Mutations in a minibinder against a NUDIX domain-containing protein

The target was a NUDIX domain-containing protein from Candidatus Saccharibacteria bacterium.

Target sequence: MPHIHDLYDFTVSAFILHPTEPRICLHLHKKLNSWLQPGGHIELNEDPQEALERELQEETGLSKTDFEFVTNPEQPRPRDTKTITLPMHLDVHSFDETHKHIDFTYLIRAKTAELKPQDGESTEISWFDIKEIRRLHKEGIVYRNILDICEWIFKNIDKL

Starting binder sequence: GDNDDDIRFLRRKAERFFEQARDILDDDDDDDDDDFDFFSDYAQLIKRFIKRVMDSFKLDDEQRRFAERIRDRLDRAAYFLFWRAK

Here is the predicted structure of the unmutated complex.
Amino acid sequence: MPHIHDLYDFTVSAFILHPTEPRICLHLHKKLNSWLQPGGHIELNEDPQEALERELQEETGLSKTDFEFVTNPEQPRPRDTKTITLPMHLDVHSFDETHKHIDFTYLIRAKTAELKPQDGESTEISWFDIKEIRRLHKEGIVYRNILDICEWIFKNIDKL
Amino acid sequence: GDNDDDIRFLRRKAERFFEQARDILDDDDDDDDDDFDFFSDYAQLIKRFIKRVMDSFKLDDEQRRFAERIRDRLDRAAYFLFWRAK
């Protein structure tokens, strides 16, 4: 069956705070020459939280016991459904009117600073403070939306 | 002027990039890693050209804002294409 390109696809991404320092994890995509947050597509057999856990394991080596959600507001927990953790942010990024992603953007805090991406993933992965992220953006190697989210996180970290 | 020609050239290259990218996105072949590699290389070439144009002290404010809009549009497209391929 041919792929239908005029539908929304769903993605997940993670902004990961360092366990003890005001730093966020980014990894380098060499072909784009850009540092990005970990994440990827939500596969047909996954919910957003399952996709997040898989992507974190693959791209950073963090297991589901190696992090906690920074934002985890109280939710209703109705019977007969699975309540998943609310993302910090939801947005749509698009190529045009018919090629769109809905991104479930999570904010988590790692319990370890050790990062061990799996084979085949980017091995250039590090922790960055906001000054470094601003500089990288000025150099054109961090996207605007990533900078904006990082700025919001660090501006609001004491309230979260 | 020469700056107007640079802006017109930039517009033409950006339009071609978006046309080619749309053609690939509308294709129902899902395993084209070579197509993504071509797009990432082409996007980087355009970004380098935009940066050279932006570093010119001869651009007026309108020309600068236009070049910035093209750069921002290209960045959003590259960001989408990256996640699409992932």

Every structure and binding effect described here was computed rather than measured.

1. Against the target, R22L made for a worse predicted binder than the starting design. R22, on the binder's first helix, had only grazed target F95 and D96. The leucine variant could not be placed on the target with confidence, so its contacts offered no explanation, though removing a positive charge near the acidic D96 may have mattered. The starting design remained the running best.

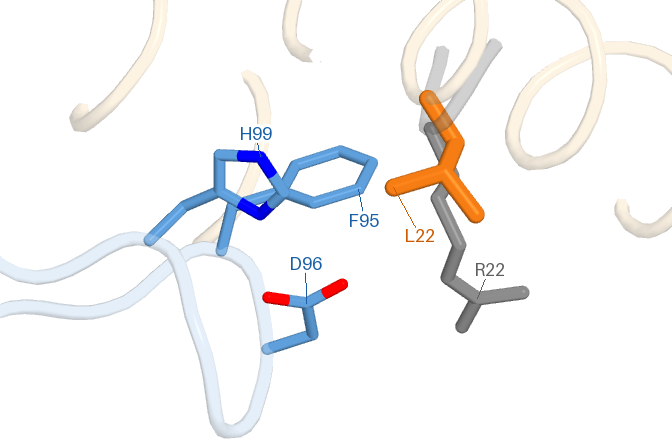
R22L beside target F95, D96 and H99, with the old side chain in gray, the new one in orange and target residues in blue. Only one of the repeated predictions is pictured each time, with dashes for its possible hydrogen bonds; the text goes by what most predictions agree on, which may be fewer bonds.

2. When F82L was introduced into the running best, predicted binding held about steady. F82, on the binder's third helix, had rested against target H29, L32 and L36. Leucine kept those partners and reached target Y143, while binder S40 gained contact with target L32 and binder K86 a hydrogen bond to target H27. This largely nonpolar patch apparently accepted an aliphatic side chain as readily as a phenyl ring. The mutation was not kept.

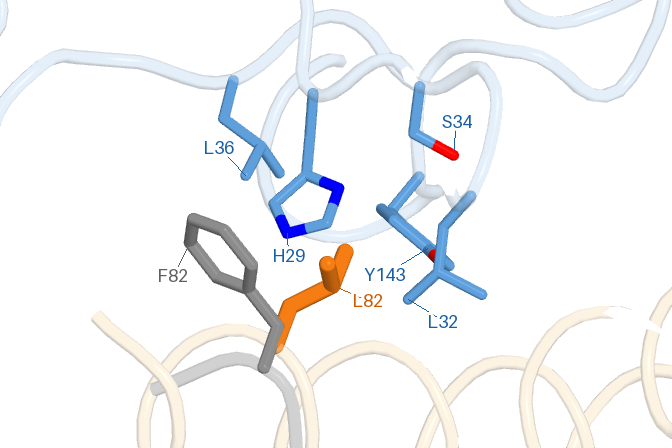
F82L with target H29, L32, S34, L36 and Y143.

3. The modelled interface after D27N, L45A and K86N together was less stable. Binder D27, in a loop, and L45, on the second helix, had made no lasting target contact, whereas the C-terminal K86 had lain against target G39 and G40, hydrogen-bonded to the G39 backbone and formed a salt bridge with target E59. Losing the lysine was the likeliest cause, but the variant had no reliable bound arrangement and the mutations could not be separated. None was carried forward.

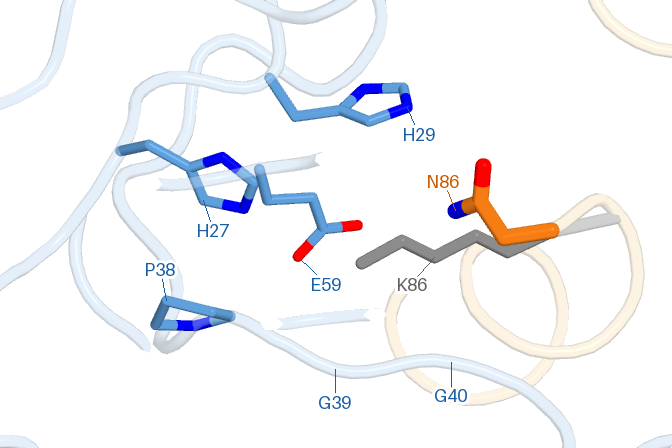
K86N with target H27, H29, P38, G39, G40 and E59.

4. A78M made for a binder predicted to be better against the target. On the binder's third helix, A78 had scarcely reached target L32 and Y143. The longer methionine settled against L32, plausibly burying nonpolar surface that alanine left open. Binder F36 also gained contact with target K31, although binder Q44 lost its hydrogen bond to the target L32 backbone and binder W83 lost contact with target T11 and S13. This variant became the running best.

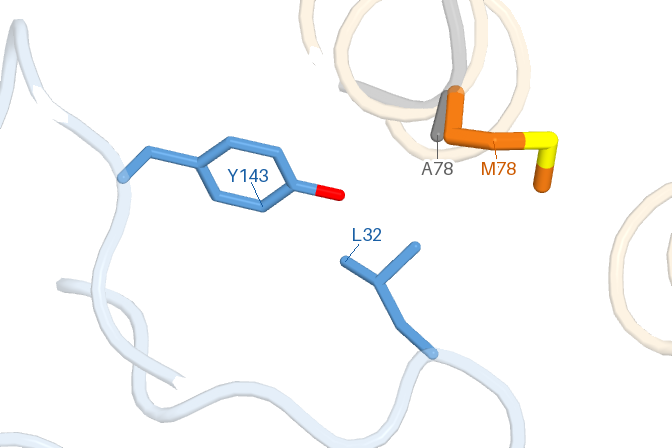
A78M with target L32 and Y143.

5. When F82Y was introduced into the running best, computed binding improved. Tyrosine met the same target residues as phenylalanine, H29, L32 and L36, so its own contacts did not explain the gain; its hydroxyl may have suited the polar edge of the patch. The binder's second helix also rearranged its contacts: D41 replaced D37 in the salt bridge to target K31, Q44 hydrogen-bonded to that lysine's backbone, and F36 moved from target K31 to H29. Binder K86 stopped packing against target G39. F82Y was carried forward alongside A78M.

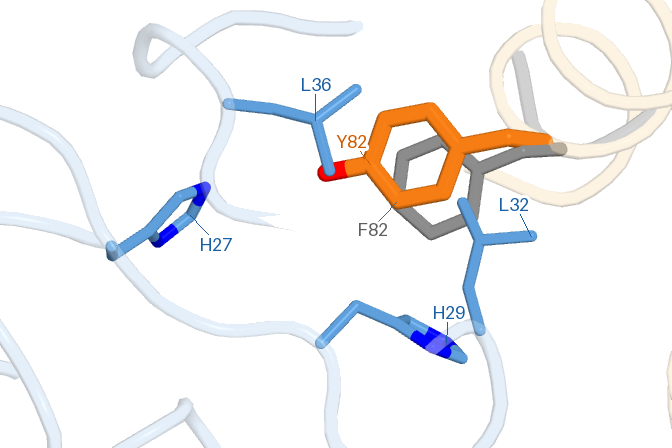
F82Y with target H27, H29, L32 and L36.

6. The interface after D27N alone was predicted to be about as stable as before. Neither aspartate nor asparagine at this binder loop position engaged the target steadily, so the charge seemed dispensable and D27N an unlikely cause of the decline in variant 3. The running best was unchanged.

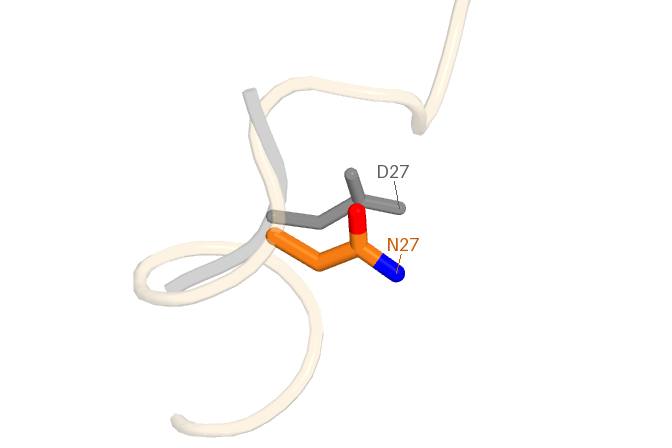
D27N, with no target residue near enough to be drawn.

7. Against the target, Y79F made for a far worse predicted binder. Y79, on the binder's third helix, had sat among target L36, H93, Y143, N145 and I146 and hydrogen-bonded to target Q37 and N145. Phenylalanine made neither bond and retained only L36, H93 and Y143, while binder W83 exchanged target H93 for T11. The hydroxyl probably both satisfied polar groups in this pocket and held the ring in position. Y79 was retained.

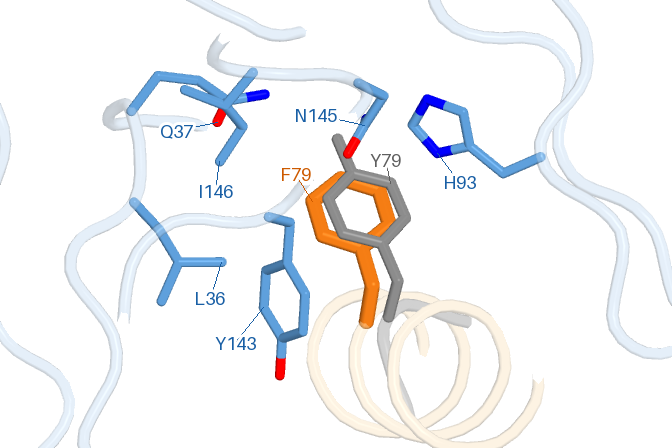
Y79F with target L36, Q37, H93, Y143, N145 and I146.

8. When L25Y was introduced into the running best, predicted binding declined. L25, on the binder's first helix, had touched both target F95 and H99. Tyrosine kept only H99, and neighbouring binder D26 lost its hydrogen bond to that histidine. The larger, flatter side chain presumably fitted poorly where leucine had covered F95, and the mutation was dropped.

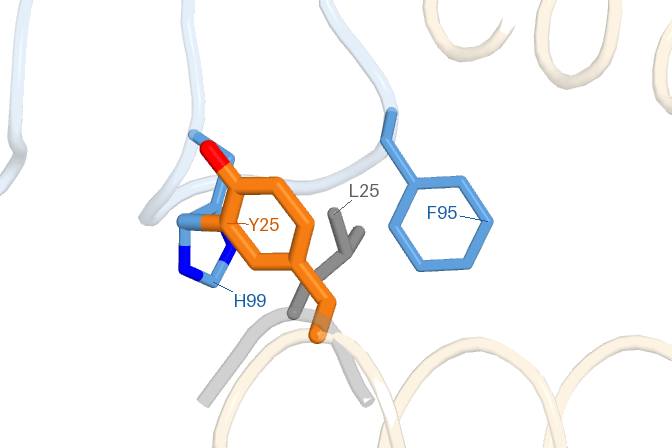
L25Y with target F95 and H99.

9. After Q44M, the modelled interface was about as stable as before. Q44, on the binder's second helix, had hydrogen-bonded to the backbone of target K31. Methionine, whose side chain cannot donate such a bond, merely brushed target L32 and N33. The bond therefore seemed to contribute little, perhaps because water could replace it. The running best stayed as it was.

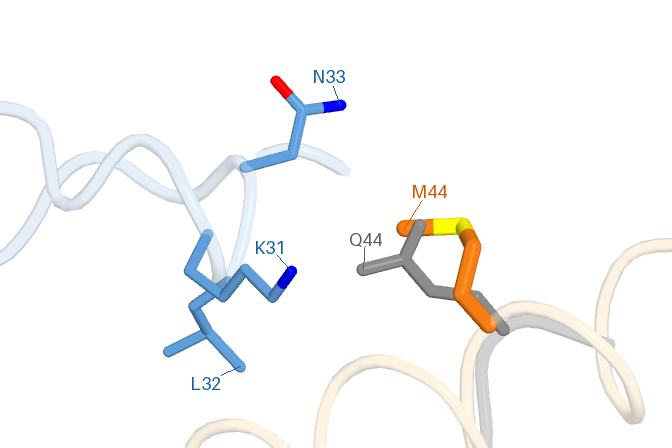
Q44M with target K31, L32 and N33.

10. K86N alone made for a far worse binder in the predictions. The binder's terminal lysine had supplied a salt bridge to target E59, a hydrogen bond to the target G39 backbone and contact with G40. Asparagine, shorter and uncharged, only skimmed target G40 and H41. Binder S40 and D41 also lost their respective hydrogen bond and salt bridge to target K31. The site appeared to need lysine's reach and charge, consistent with variant 3, and K86 was retained.

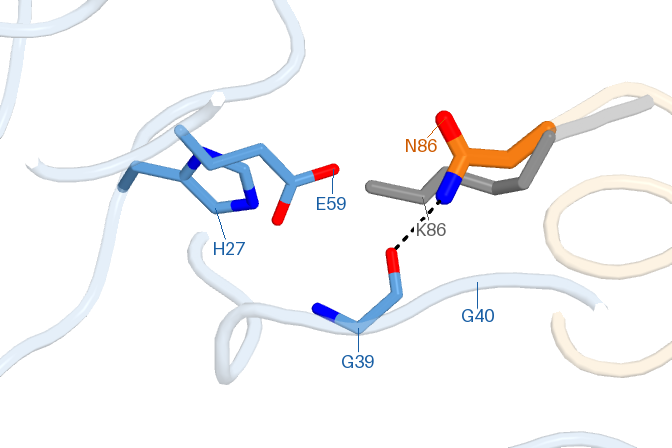
K86N with target H27, G39, G40 and E59.

11. When R76A was introduced into the running best, computed binding was essentially unchanged. At this position on the binder's third helix, arginine and alanine alike made only glancing contact with target S94, suggesting that the long charged side chain added little. The mutation was not adopted.

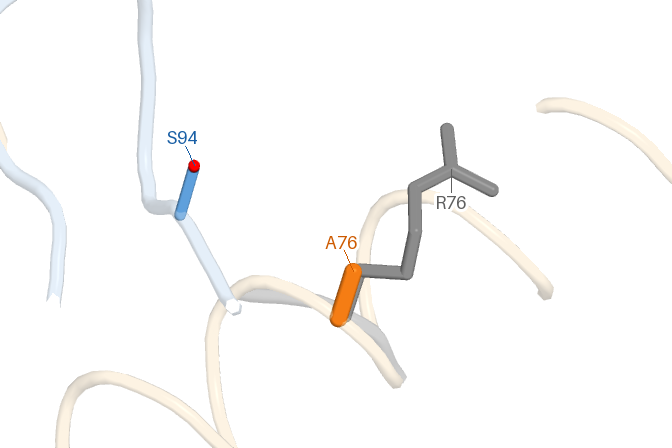
R76A with target S94.

12. The interface after S40V, R71H and R84E together was predicted to be more stable. On the binder's second helix, S40V traded a hydrogen bond to the target K31 backbone for packing against K31 and L32, whose aliphatic portions could suit valine. On the third helix, position 71 had no steady target contact before or after. Binder E84 kept the backbone hydrogen bond that R84 had made to target H41 and added a hydrogen bond to target H101, but brought a negative charge near target D9. Binder K86 regained its packing against target G39. The gains plausibly outweighed the repulsion, though no single mutation could be credited. All three entered the running best.

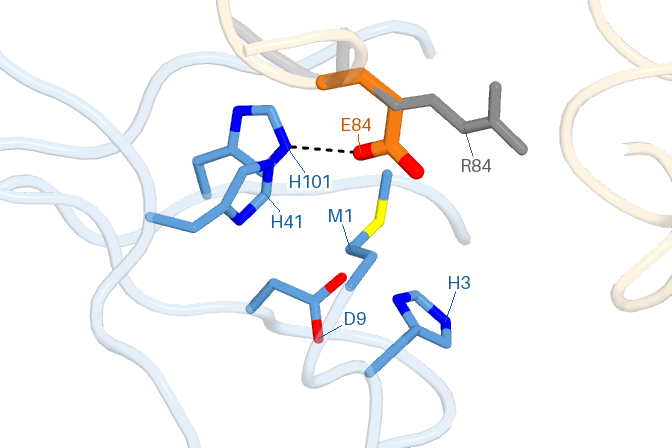
R84E with target M1, H3, D9, H41 and H101.

13. Against the target, A77V made for an essentially unchanged predicted binder. Both side chains, on the binder's third helix, lay against target F95. With valine, binder R22 replaced binder F18 on that ring, and binder W83 lost contact with target H93. The extra bulk seemed to redistribute packing without improving it, and A77 stayed.

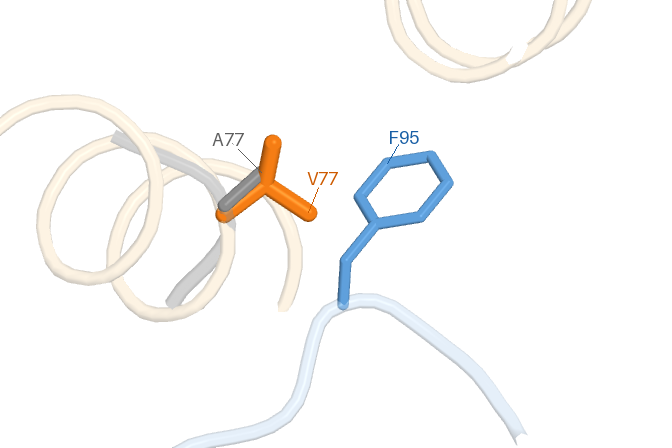
A77V with target F95.

14. When E19A, R76A and A85L were introduced into the running best, predicted binding declined. Binder positions 19, on the first helix, and 85, on the third, had no persistent target contact in either form, and position 76 still only grazed target S94. Binder K86 lost its packing against target G39, but the contacts did not clearly explain the result. Since R76A had been neutral in an earlier background, E19A, A85L or the combination was the more likely cause. None was kept.

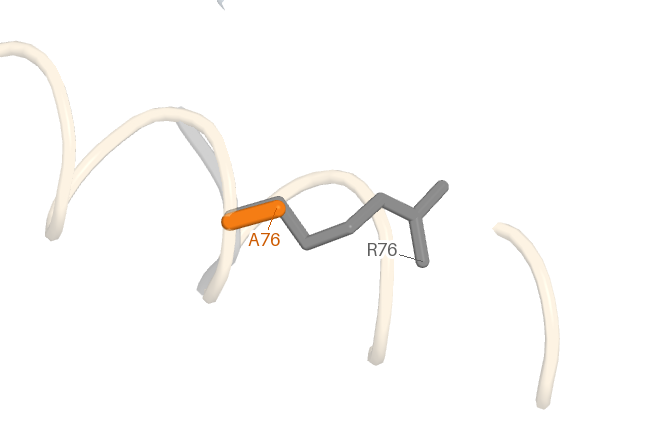
R76A, with no target residue close enough to appear.

15. The modelled interface after D28N was about as stable as before. In the binder's loop, D28 had lightly touched target H3, and asparagine formed a hydrogen bond to it. A bond between two loops may have repaid little more than the cost of ordering them and displacing water. The mutation was not carried forward.

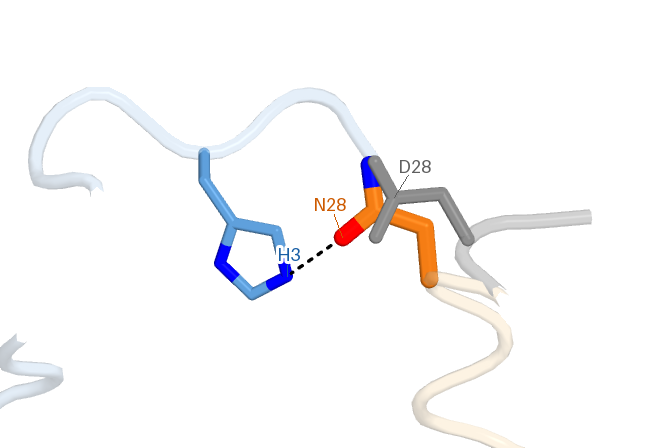
D28N with target H3.

The best design overall was variant 12, which carried S40V, R71H, A78M, F82Y and R84E. It was predicted to bind far better than the starting design, and its interface was modelled with confidence.

Final binder sequence: GDNDDDIRFLRRKAERFFEQARDILDDDDDDDDDDFDFFVDYAQLIKRFIKRVMDSFKLDDEQRRFAERIHDRLDRAMYFLYWEAK

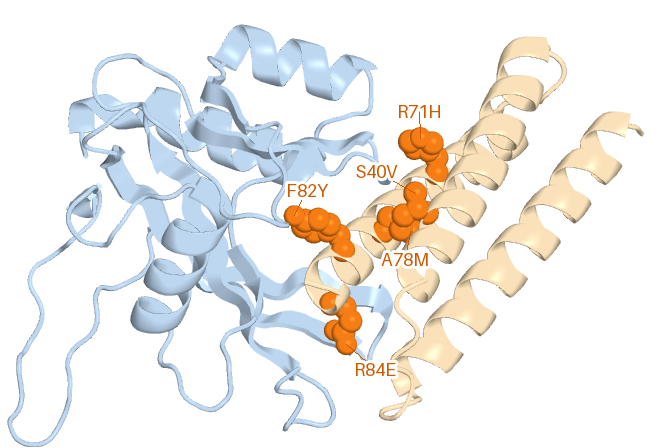
The whole final complex, with the target in pale blue, the binder in pale orange and side chains that differ from the start as orange spheres.

The predictions favored a binder anchored by its third helix and C-terminus. The clearest preferences were tyrosine at binder position 79, hydrogen-bonding to target Q37 and N145, and lysine at 86, reaching target E59 and the G39 backbone. Binder F80 lay against target H93 to F95 and H99 to H101, and binder W83 against target S13, Q37, G39, G40 and H93. Both aromatics looked central, although neither was mutated.

Around that anchor, the predictions favored nonpolar cover for target L32, with methionine preferred to alanine at binder position 78 and tyrosine to phenylalanine at 82. Binder V40, H71 and E84 were supported only as a set. Against target F95, leucine suited binder position 25, and either alanine or valine served at 77. Single mutations at binder positions 27, 28, 44 and 76 made little predicted difference, even when a hydrogen bond came or went. The binder changes to avoid, by these predictions, were above all removing the Y79 hydroxyl or replacing K86 with a short neutral residue, followed by tyrosine at 25, leucine in place of R22, which formed a salt bridge with target D96 in the final model, and the combination of E19A, R76A and A85L.